The target is an F5/8 type C domain-containing protein from unclassified Emticicia.

Target sequence: MKKLLTTITFLVISIGAMAQAKLKPTPTTGLLTNASYAYASVYAPIKSTGFSPTAVTIQLNLAKGTGTPAGYASIQGSVDGISYEKIGTDSVAISNTTTQLKIWKLTTHAYPWYRVRLIGSGTQSTAFNAWIHVN

Starting antibody Fv, with each chain numbered sequentially: VH: QVQLQQSGAELVKPGASVKISCKASGYTFTDYNINWVKQRPGKGLEWIGQINPGDGKTNYNGKFKGKATLTADKSSSTAYMQFSSLTSEDSAVYFCARLIQGPHFGLDYWGQGTTLTVSS VL: DIQMTQTTSSLSASLGDRVSISCRASQDIDKELNWYQQKPDGTVKLLIHYADKLQSGVPSRFSGSGFGTDYSLTITNLEQEDIATYFCQQYYDFPWTFGAGTKLEIK

Backbone model:
Amino acid sequence: MKKLLTTITFLVISIGAMAQAKLKPTPTTGLLTNASYAYASVYAPIKSTGFSPTAVTIQLNLAKGTGTPAGYASIQGSVDGISYEKIGTDSVAISNTTTQLKIWKLTTHAYPWYRVRLIGSGTQSTAFNAWIHVN
Amino acid sequence: QVQLQQSGAELVKPGASVKISCKASGYTFTDYNINWVKQRPGKGLEWIGQINPGDGKTNYNGKFKGKATLTADKSSSTAYMQFSSLTSEDSAVYFCARLIQGPHFGLDYWGQGTTLTVSS
Amino acid sequence: DIQMTQTTSSLSASLGDRVSISCRASQDIDKELNWYQQKPDGTVKLLIHYADKLQSGVPSRFSGSGFGTDYSLTITNLEQEDIATYFCQQYYDFPWTFGAGTKLEIK
């Protein structure tokens, strides 16, 4: 039997001058805990008019709650919103710090679906928030 | 030095319940999750689930929800796995294993295994 | 669930040989894969995590490689103590799943 995490994310109507959207967290608490996976996801399709490829910026903010955070985060892209692949090789180790910021800059808008994937491996209750900006 | 000592072999009847123990030593018990793994003879390994002994939170493989119950006792540094409504398909060797604390997941220390035989 | 396939169920090799054990995932798991060794007495040991990172205390004749869906464990200079069954395991997503194992025998 196939188990699917149905991550239905509506976020942004793509408009040429816009811009920024907050990624939807899974779990909805926006907390990364130990021995767990968390995601922040968005549907950001390319506008169908004849514009040049757009750039994509994804920002992740982490705020330590409890414990000793550890793990890592990366960004992923998907065509169907179900099967994701890692974008590039750039990952960030989750630090035991009060706050942490990571920005990924992509020169090509290649996917209609993006997500940040987080692995929580330390004892922690860490708030995560992410945003996307499409030119 | 890190050791997970499991309880001895069990021979039980169908429909019975059994509780397998896993006593930890050589490290701080509440700092590491305990995982349980099933191995039938000549078969691969199946992940059953895990428990955080610090707060008692569990995460189960859906195949084992309703069959297995994971608990932990901080005062004795012992994790438990209880089965109910046993059938012959539950006959297997069961391992407890410790989850590492690195940036990645892995089961670095394993118990010796507990053989469970369910026989009419 | 992510399926892990080890197509070779057993291998027979001589002392001093080099062998490779393959493991394929049903999807890209981004190197989030471990290798375990189970000795004939049933004891289990983590050899490699994150596809190619050797665990402390594991001999350097063991190595791992791979990316995407295809991974392998290589053992060089086989020794008698390497008689065991070797399992790959993905930790990309729950439930964690294992390959069926590859039993290594030494002639």

All structures and binding outcomes here are computed predictions, not experimental measurements.

The first mutant, heavy-chain N52→Y in CDR-H2, is superior to the starting design by the score. The asparagine hydrogen-bonds to target N34, whereas the tyrosine packs against target N34 and T123 and hydrogen-bonds to T123. Heavy-chain H104 also gains a hydrogen bond to target Y72. The longer aromatic side chain probably helps by spanning the two target loops, and this mutant becomes the template.

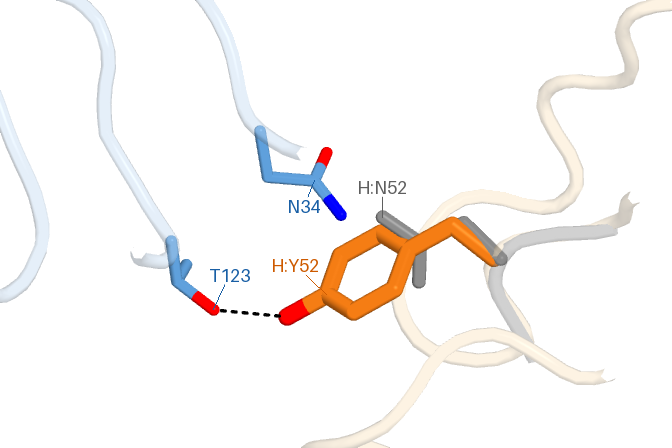
Heavy-chain N52→Y beside target N34 and T123, with the old side chain in gray, the new one in orange and target residues in blue. Throughout, dashed lines are the polar contacts of just the one model drawn; the discussion ignores those that don't recur across predictions.

Combining heavy-chain Y52→V with light-chain Y92→F/W96→L gives a mutant that the score places far below the template. It has no reliably modelled binding position, so only the old contacts can be read. Valine lacks the reach and hydroxyl of heavy-chain Y52. In CDR-L3, light-chain Y92 hydrogen-bonds to target Q76 and light-chain W96 to target Y37, using polar groups that neither replacement has. Any of these losses could contribute.

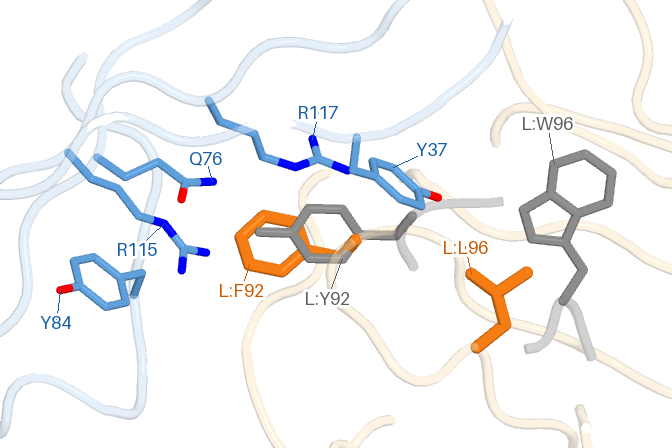
Light-chain Y92→F/W96→L with target Y37, Q76, Y84, R115 and R117.

Heavy-chain D31→T/F105→A with light-chain D93→L is far inferior by the score, and its placement on the target is uncertain. In the template, heavy-chain F105 of CDR-H3 lies against target A35, Y37, I119, G120 and S121, while the two aspartates only graze the target. Removing the ring is the likeliest cause, although this mutant does not isolate it.

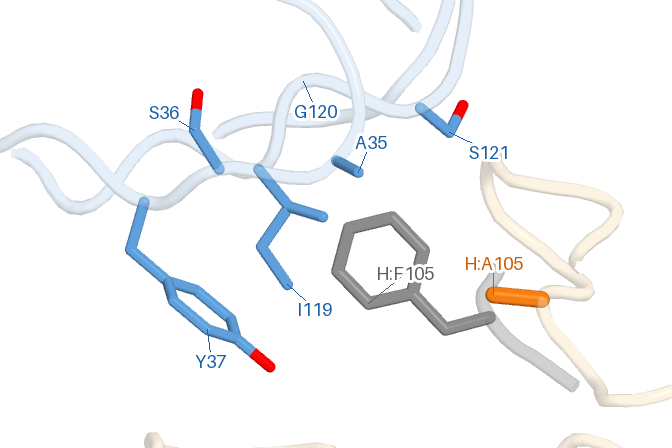
Heavy-chain F105→A, overlaid on the template's pose, among target A35, S36, Y37, I119, G120 and S121.

With heavy-chain L99→A and light-chain D30→H/F94→Y, the design scores as far inferior, and no dependable complex is predicted. In the template, light-chain D30 in CDR-L1 forms a salt bridge with target K86, light-chain F94 rests on target Y37, and heavy-chain L99 brushes target A35. The lost charge, the added hydroxyl and the shortened hydrophobic side chain are all possible causes.

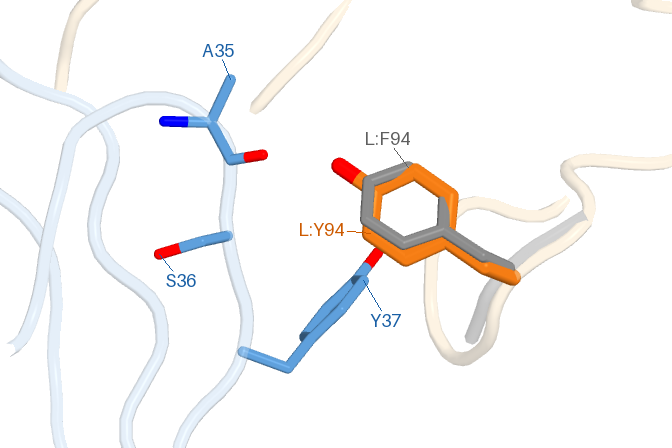
Light-chain F94→Y, overlaid on the template's pose, near target A35, S36 and Y37.

Heavy-chain L99→M in CDR-H3 is about level with the template by the score. Methionine packs against target A35, which leucine only skims, but light-chain E32 stops packing against target Y72. The position seems to accept another hydrophobic side chain of similar bulk. The template keeps its leucine.

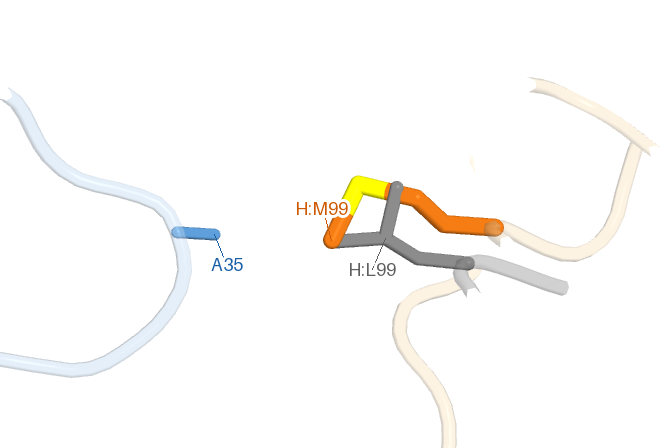
Heavy-chain L99→M next to target A35.

The mutant carrying heavy-chain N33→Y and light-chain E32→D/F94→R is far inferior by the score. Heavy-chain position 33, in CDR-H1, trades its hydrogen bond to target N34 for packing on target N34 and A35. Light-chain D32 keeps the hydrogen bond to target Y72 and the salt bridge to target R117, but no longer packs on Y72. Light-chain R94 still lies on target Y37 and adds a hydrogen bond to the backbone of target A35.

Meanwhile, heavy-chain Q50 loses its own bond to that backbone, heavy-chain Y52 its packing on target N34, and heavy-chain H104 its bond to target Y72. The new contacts appear to come at the expense of established ones, though no single substitution can be blamed.

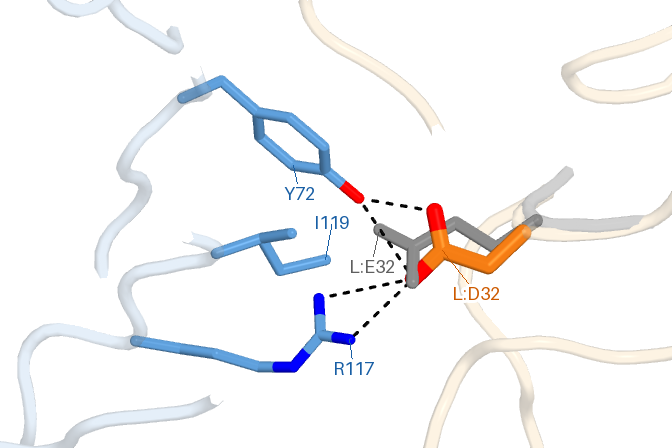
Light-chain E32→D with target Y72, R117 and I119.

By the score, light-chain E32→Q in CDR-L1 is inferior to the template. Glutamate both packs against and hydrogen-bonds to target Y72 while forming a salt bridge with target R117. Glutamine gives up Y72, holds R117 through a hydrogen bond and packs on target I119. Because the two side chains are nearly the same size, the negative charge probably matters here.

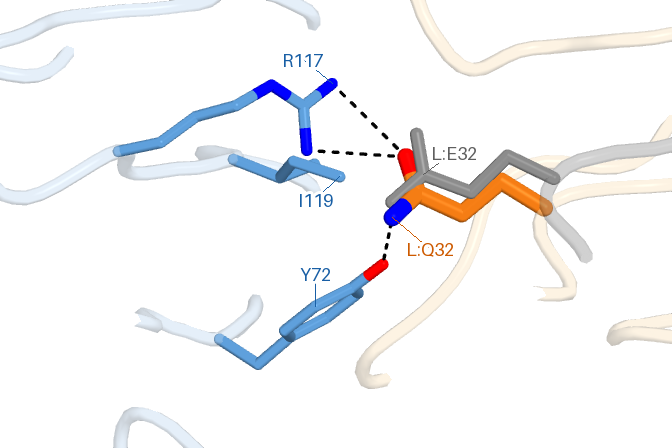
Light-chain E32→Q beside target Y72, R117 and I119.

Heavy-chain Y52→E proves inferior by the score. Glutamate packs on and hydrogen-bonds to target N34 but has none of tyrosine's contact with target T123. Heavy-chain K57 gains a hydrogen bond to target T33, while heavy-chain Q50 loses its bond to the target A35 backbone. As with the original asparagine, engaging target N34 without T123 seems less useful than bridging them.

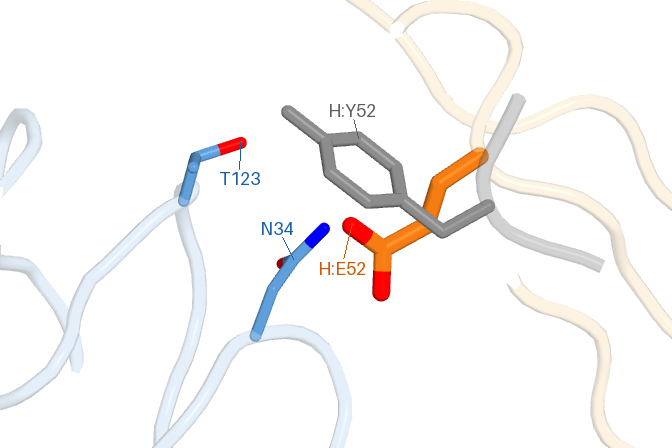
Heavy-chain Y52→E with target N34 and T123.

The single substitution heavy-chain L99→S leaves the design far inferior by the score. Leucine's light touch on target A35 disappears, which alone seems too little to explain the result. However, heavy-chain Q50 and H104 also lose their hydrogen bonds to target A35 and Y72 respectively, and heavy-chain F105 comes off target G120. Since methionine is tolerated, hydrophobic bulk here may support the surrounding binding loops.

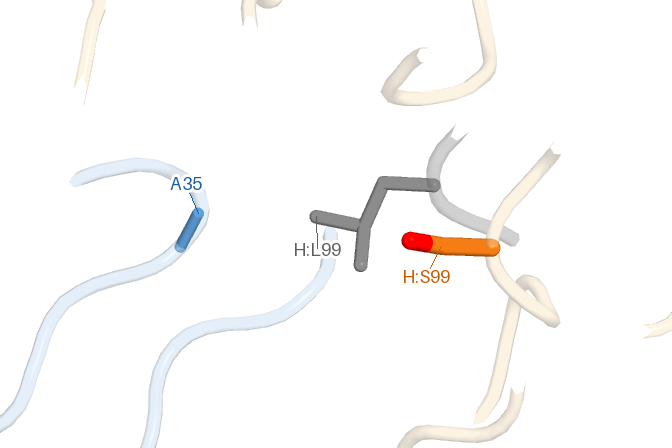
Heavy-chain L99→S next to target A35.

Heavy-chain D31→V together with light-chain Y91→I/F94→V scores as far inferior to the template. The substituted positions keep their contacts: heavy-chain V31 grazes target T123, light-chain I91 bonds to target Y37 through its own backbone, and light-chain V94 packs on the same tyrosine. Elsewhere, heavy-chain P103 loses its packing on target G71. The contacts do not readily explain so large a drop, though the two aromatic rings may help shape CDR-L3.

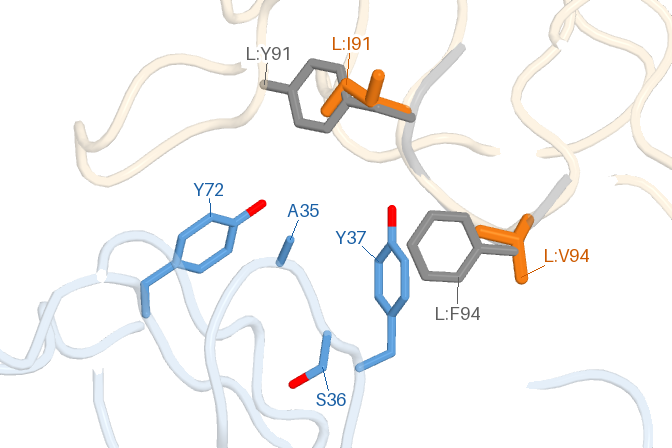
Light-chain Y91→I/F94→V with target A35, S36, Y37 and Y72.

On its own, heavy-chain F105→G is far inferior by the score, and the antibody cannot be positioned with confidence. Glycine leaves no side chain to cover the largely nonpolar patch around target A35, Y37 and I119, and it may also loosen CDR-H3. This supports the inference that the phenylalanine anchors the interface.

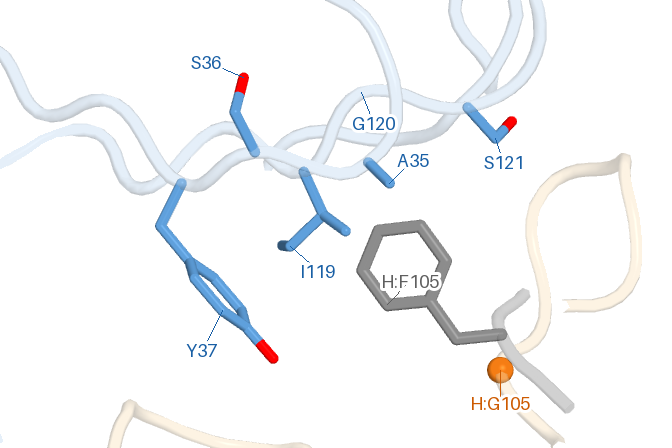
Heavy-chain F105→G among target A35, S36, Y37, I119, G120 and S121.

Light-chain E32→D, now without accompanying substitutions, is inferior by the score. Aspartate retains the hydrogen bond to target Y72 and the salt bridge to target R117 but loses the packing on Y72. Heavy-chain H104 also loses its bond to that tyrosine, although light-chain Y92 gains one to target R115. Taken with the glutamine mutant, this suggests that the site needs glutamate's length as well as its charge.

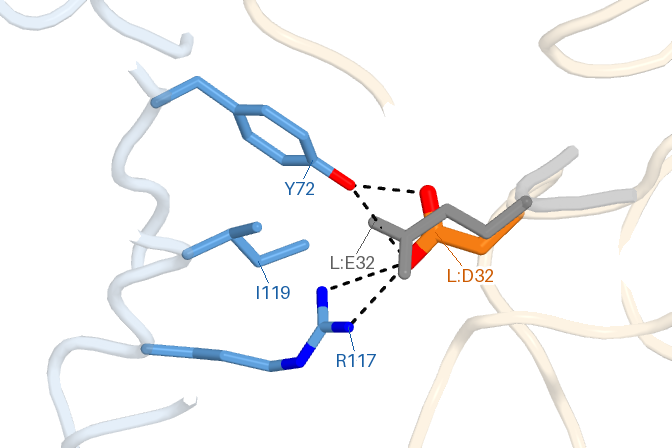
Light-chain E32→D beside target Y72, R117 and I119.

Heavy-chain G54→Y with light-chain A51→T/D93→T is superior by the score. In CDR-H2, the tyrosine packs on target T123, where glycine makes no lasting contact. Light-chain position 51, in CDR-L2, has no stable target contact either way, and light-chain position 93 goes from grazing target Y37 and Y39 to grazing only Y37. The added packing is a plausible source of the gain but is not tested alone. All three substitutions enter the template.

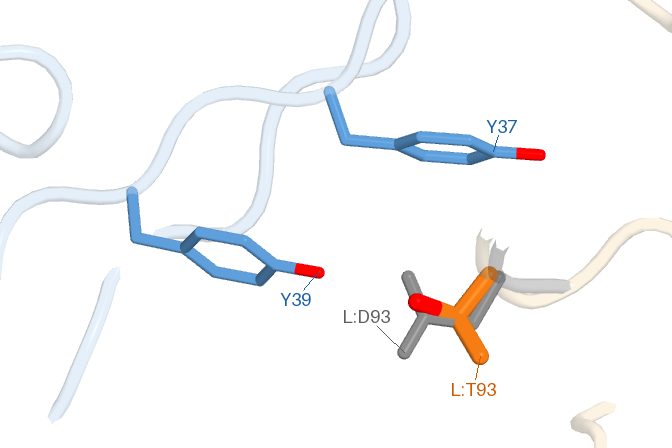
Light-chain D93→T near target Y37 and Y39.

Against this template, heavy-chain N33→L with light-chain Y91→E/F94→G is far inferior by the score and yields no trustworthy binding geometry. Leucine cannot reproduce the asparagine's side-chain hydrogen bond to target N34, and glycine removes the ring resting on target Y37. Light-chain Y91 bonds to target Y37 through its backbone, which glutamate could also do, but a charge may be poorly accommodated there. These effects cannot be separated.

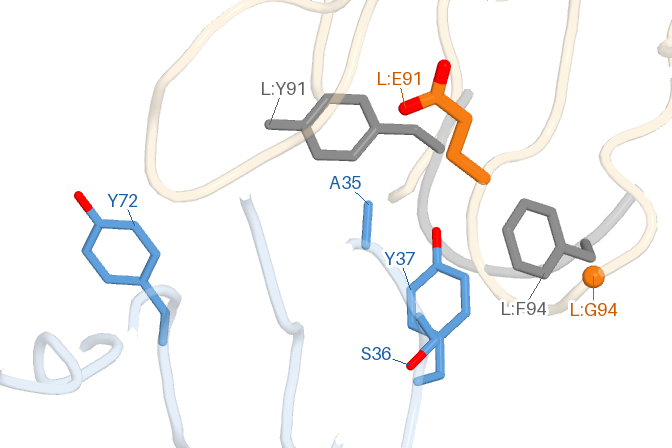
Light-chain Y91→E/F94→G with target A35, S36, Y37 and Y72.

The score rates heavy-chain L99→M/H104→S with light-chain T93→M superior to the template. Like the residues they replace, heavy-chain M99 only brushes target A35 and light-chain M93 only brushes target Y37. Serine gives up the histidine's hydrogen bond and packing with target Y72. Heavy-chain P103 gains packing on target S121, while hydrogen bonds are lost between heavy-chain Q50 and the target A35 backbone, and between the heavy-chain G102 backbone and target S121.

These contacts do not account for the improvement, which might reflect a more comfortable CDR-H3 conformation. The three substitutions are carried forward together.

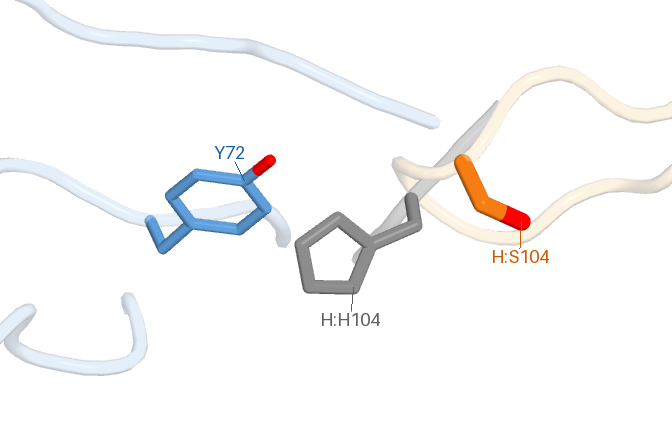
Heavy-chain H104→S beside target Y72.

Heavy-chain Y54→K is roughly equivalent to the template by the score. Lysine preserves the packing on target T123 and adds a hydrogen bond to it, with no clear predicted benefit. Its long side chain can apparently stand in for the ring. The template retains tyrosine.

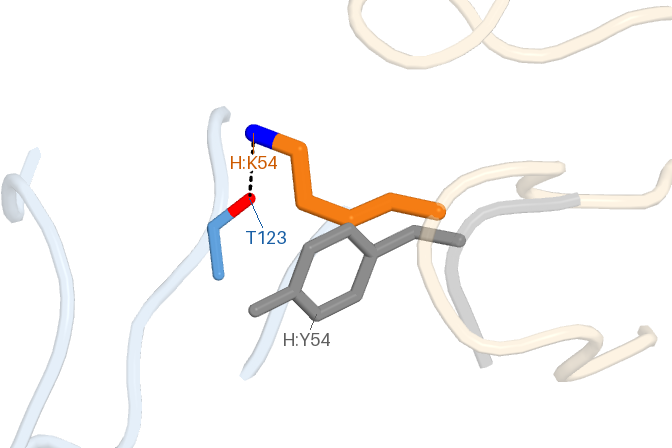
Heavy-chain Y54→K next to target T123.

The best design overall carries heavy-chain N52→Y/G54→Y/L99→M/H104→S and light-chain A51→T/D93→M. It is far superior to the starting design by the score, and its interface is predicted with confidence.

Final sequence: VH: QVQLQQSGAELVKPGASVKISCKASGYTFTDYNINWVKQRPGKGLEWIGQIYPYDGKTNYNGKFKGKATLTADKSSSTAYMQFSSLTSEDSAVYFCARMIQGPSFGLDYWGQGTTLTVSS VL: DIQMTQTTSSLSASLGDRVSISCRASQDIDKELNWYQQKPDGTVKLLIHYTDKLQSGVPSRFSGSGFGTDYSLTITNLEQEDIATYFCQQYYMFPWTFGAGTKLEIK

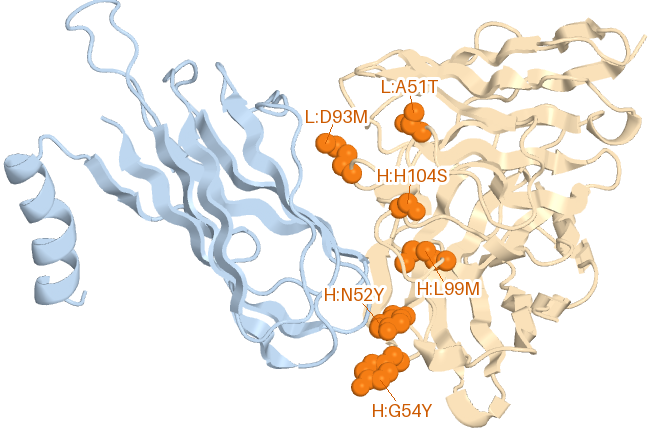
The whole final complex, with the target in pale blue, the antibody in pale orange and side chains that differ from the start as orange spheres.

The predictions favor an aromatic core around target A35, Y37 and I119. Heavy-chain F105 covers this patch, apparently supported by leucine or methionine at heavy-chain position 99. Light-chain Y91, F94 and W96 engage target Y37, and light-chain Y92 holds target Q76 and R117, although the case for keeping these light-chain rings comes only from combined substitutions.

Around that core, they favor glutamate at light-chain position 32, with the length and charge to engage both target Y72 and R117, and tyrosine at heavy-chain position 52 to bridge target N34 and T123. Either tyrosine or lysine at heavy-chain position 54 can pack on target T123. The best design also keeps the acidic light-chain D30 against target K86 and the amide of heavy-chain N33 against target N34, neither tested alone. Light-chain positions 51 and 93 and heavy-chain position 104 appear more open to change.

For predicted binding, the changes to avoid are stripping the ring from heavy-chain F105, placing a small polar residue at heavy-chain position 99, shortening or neutralizing light-chain E32, and giving up the reach of heavy-chain Y52.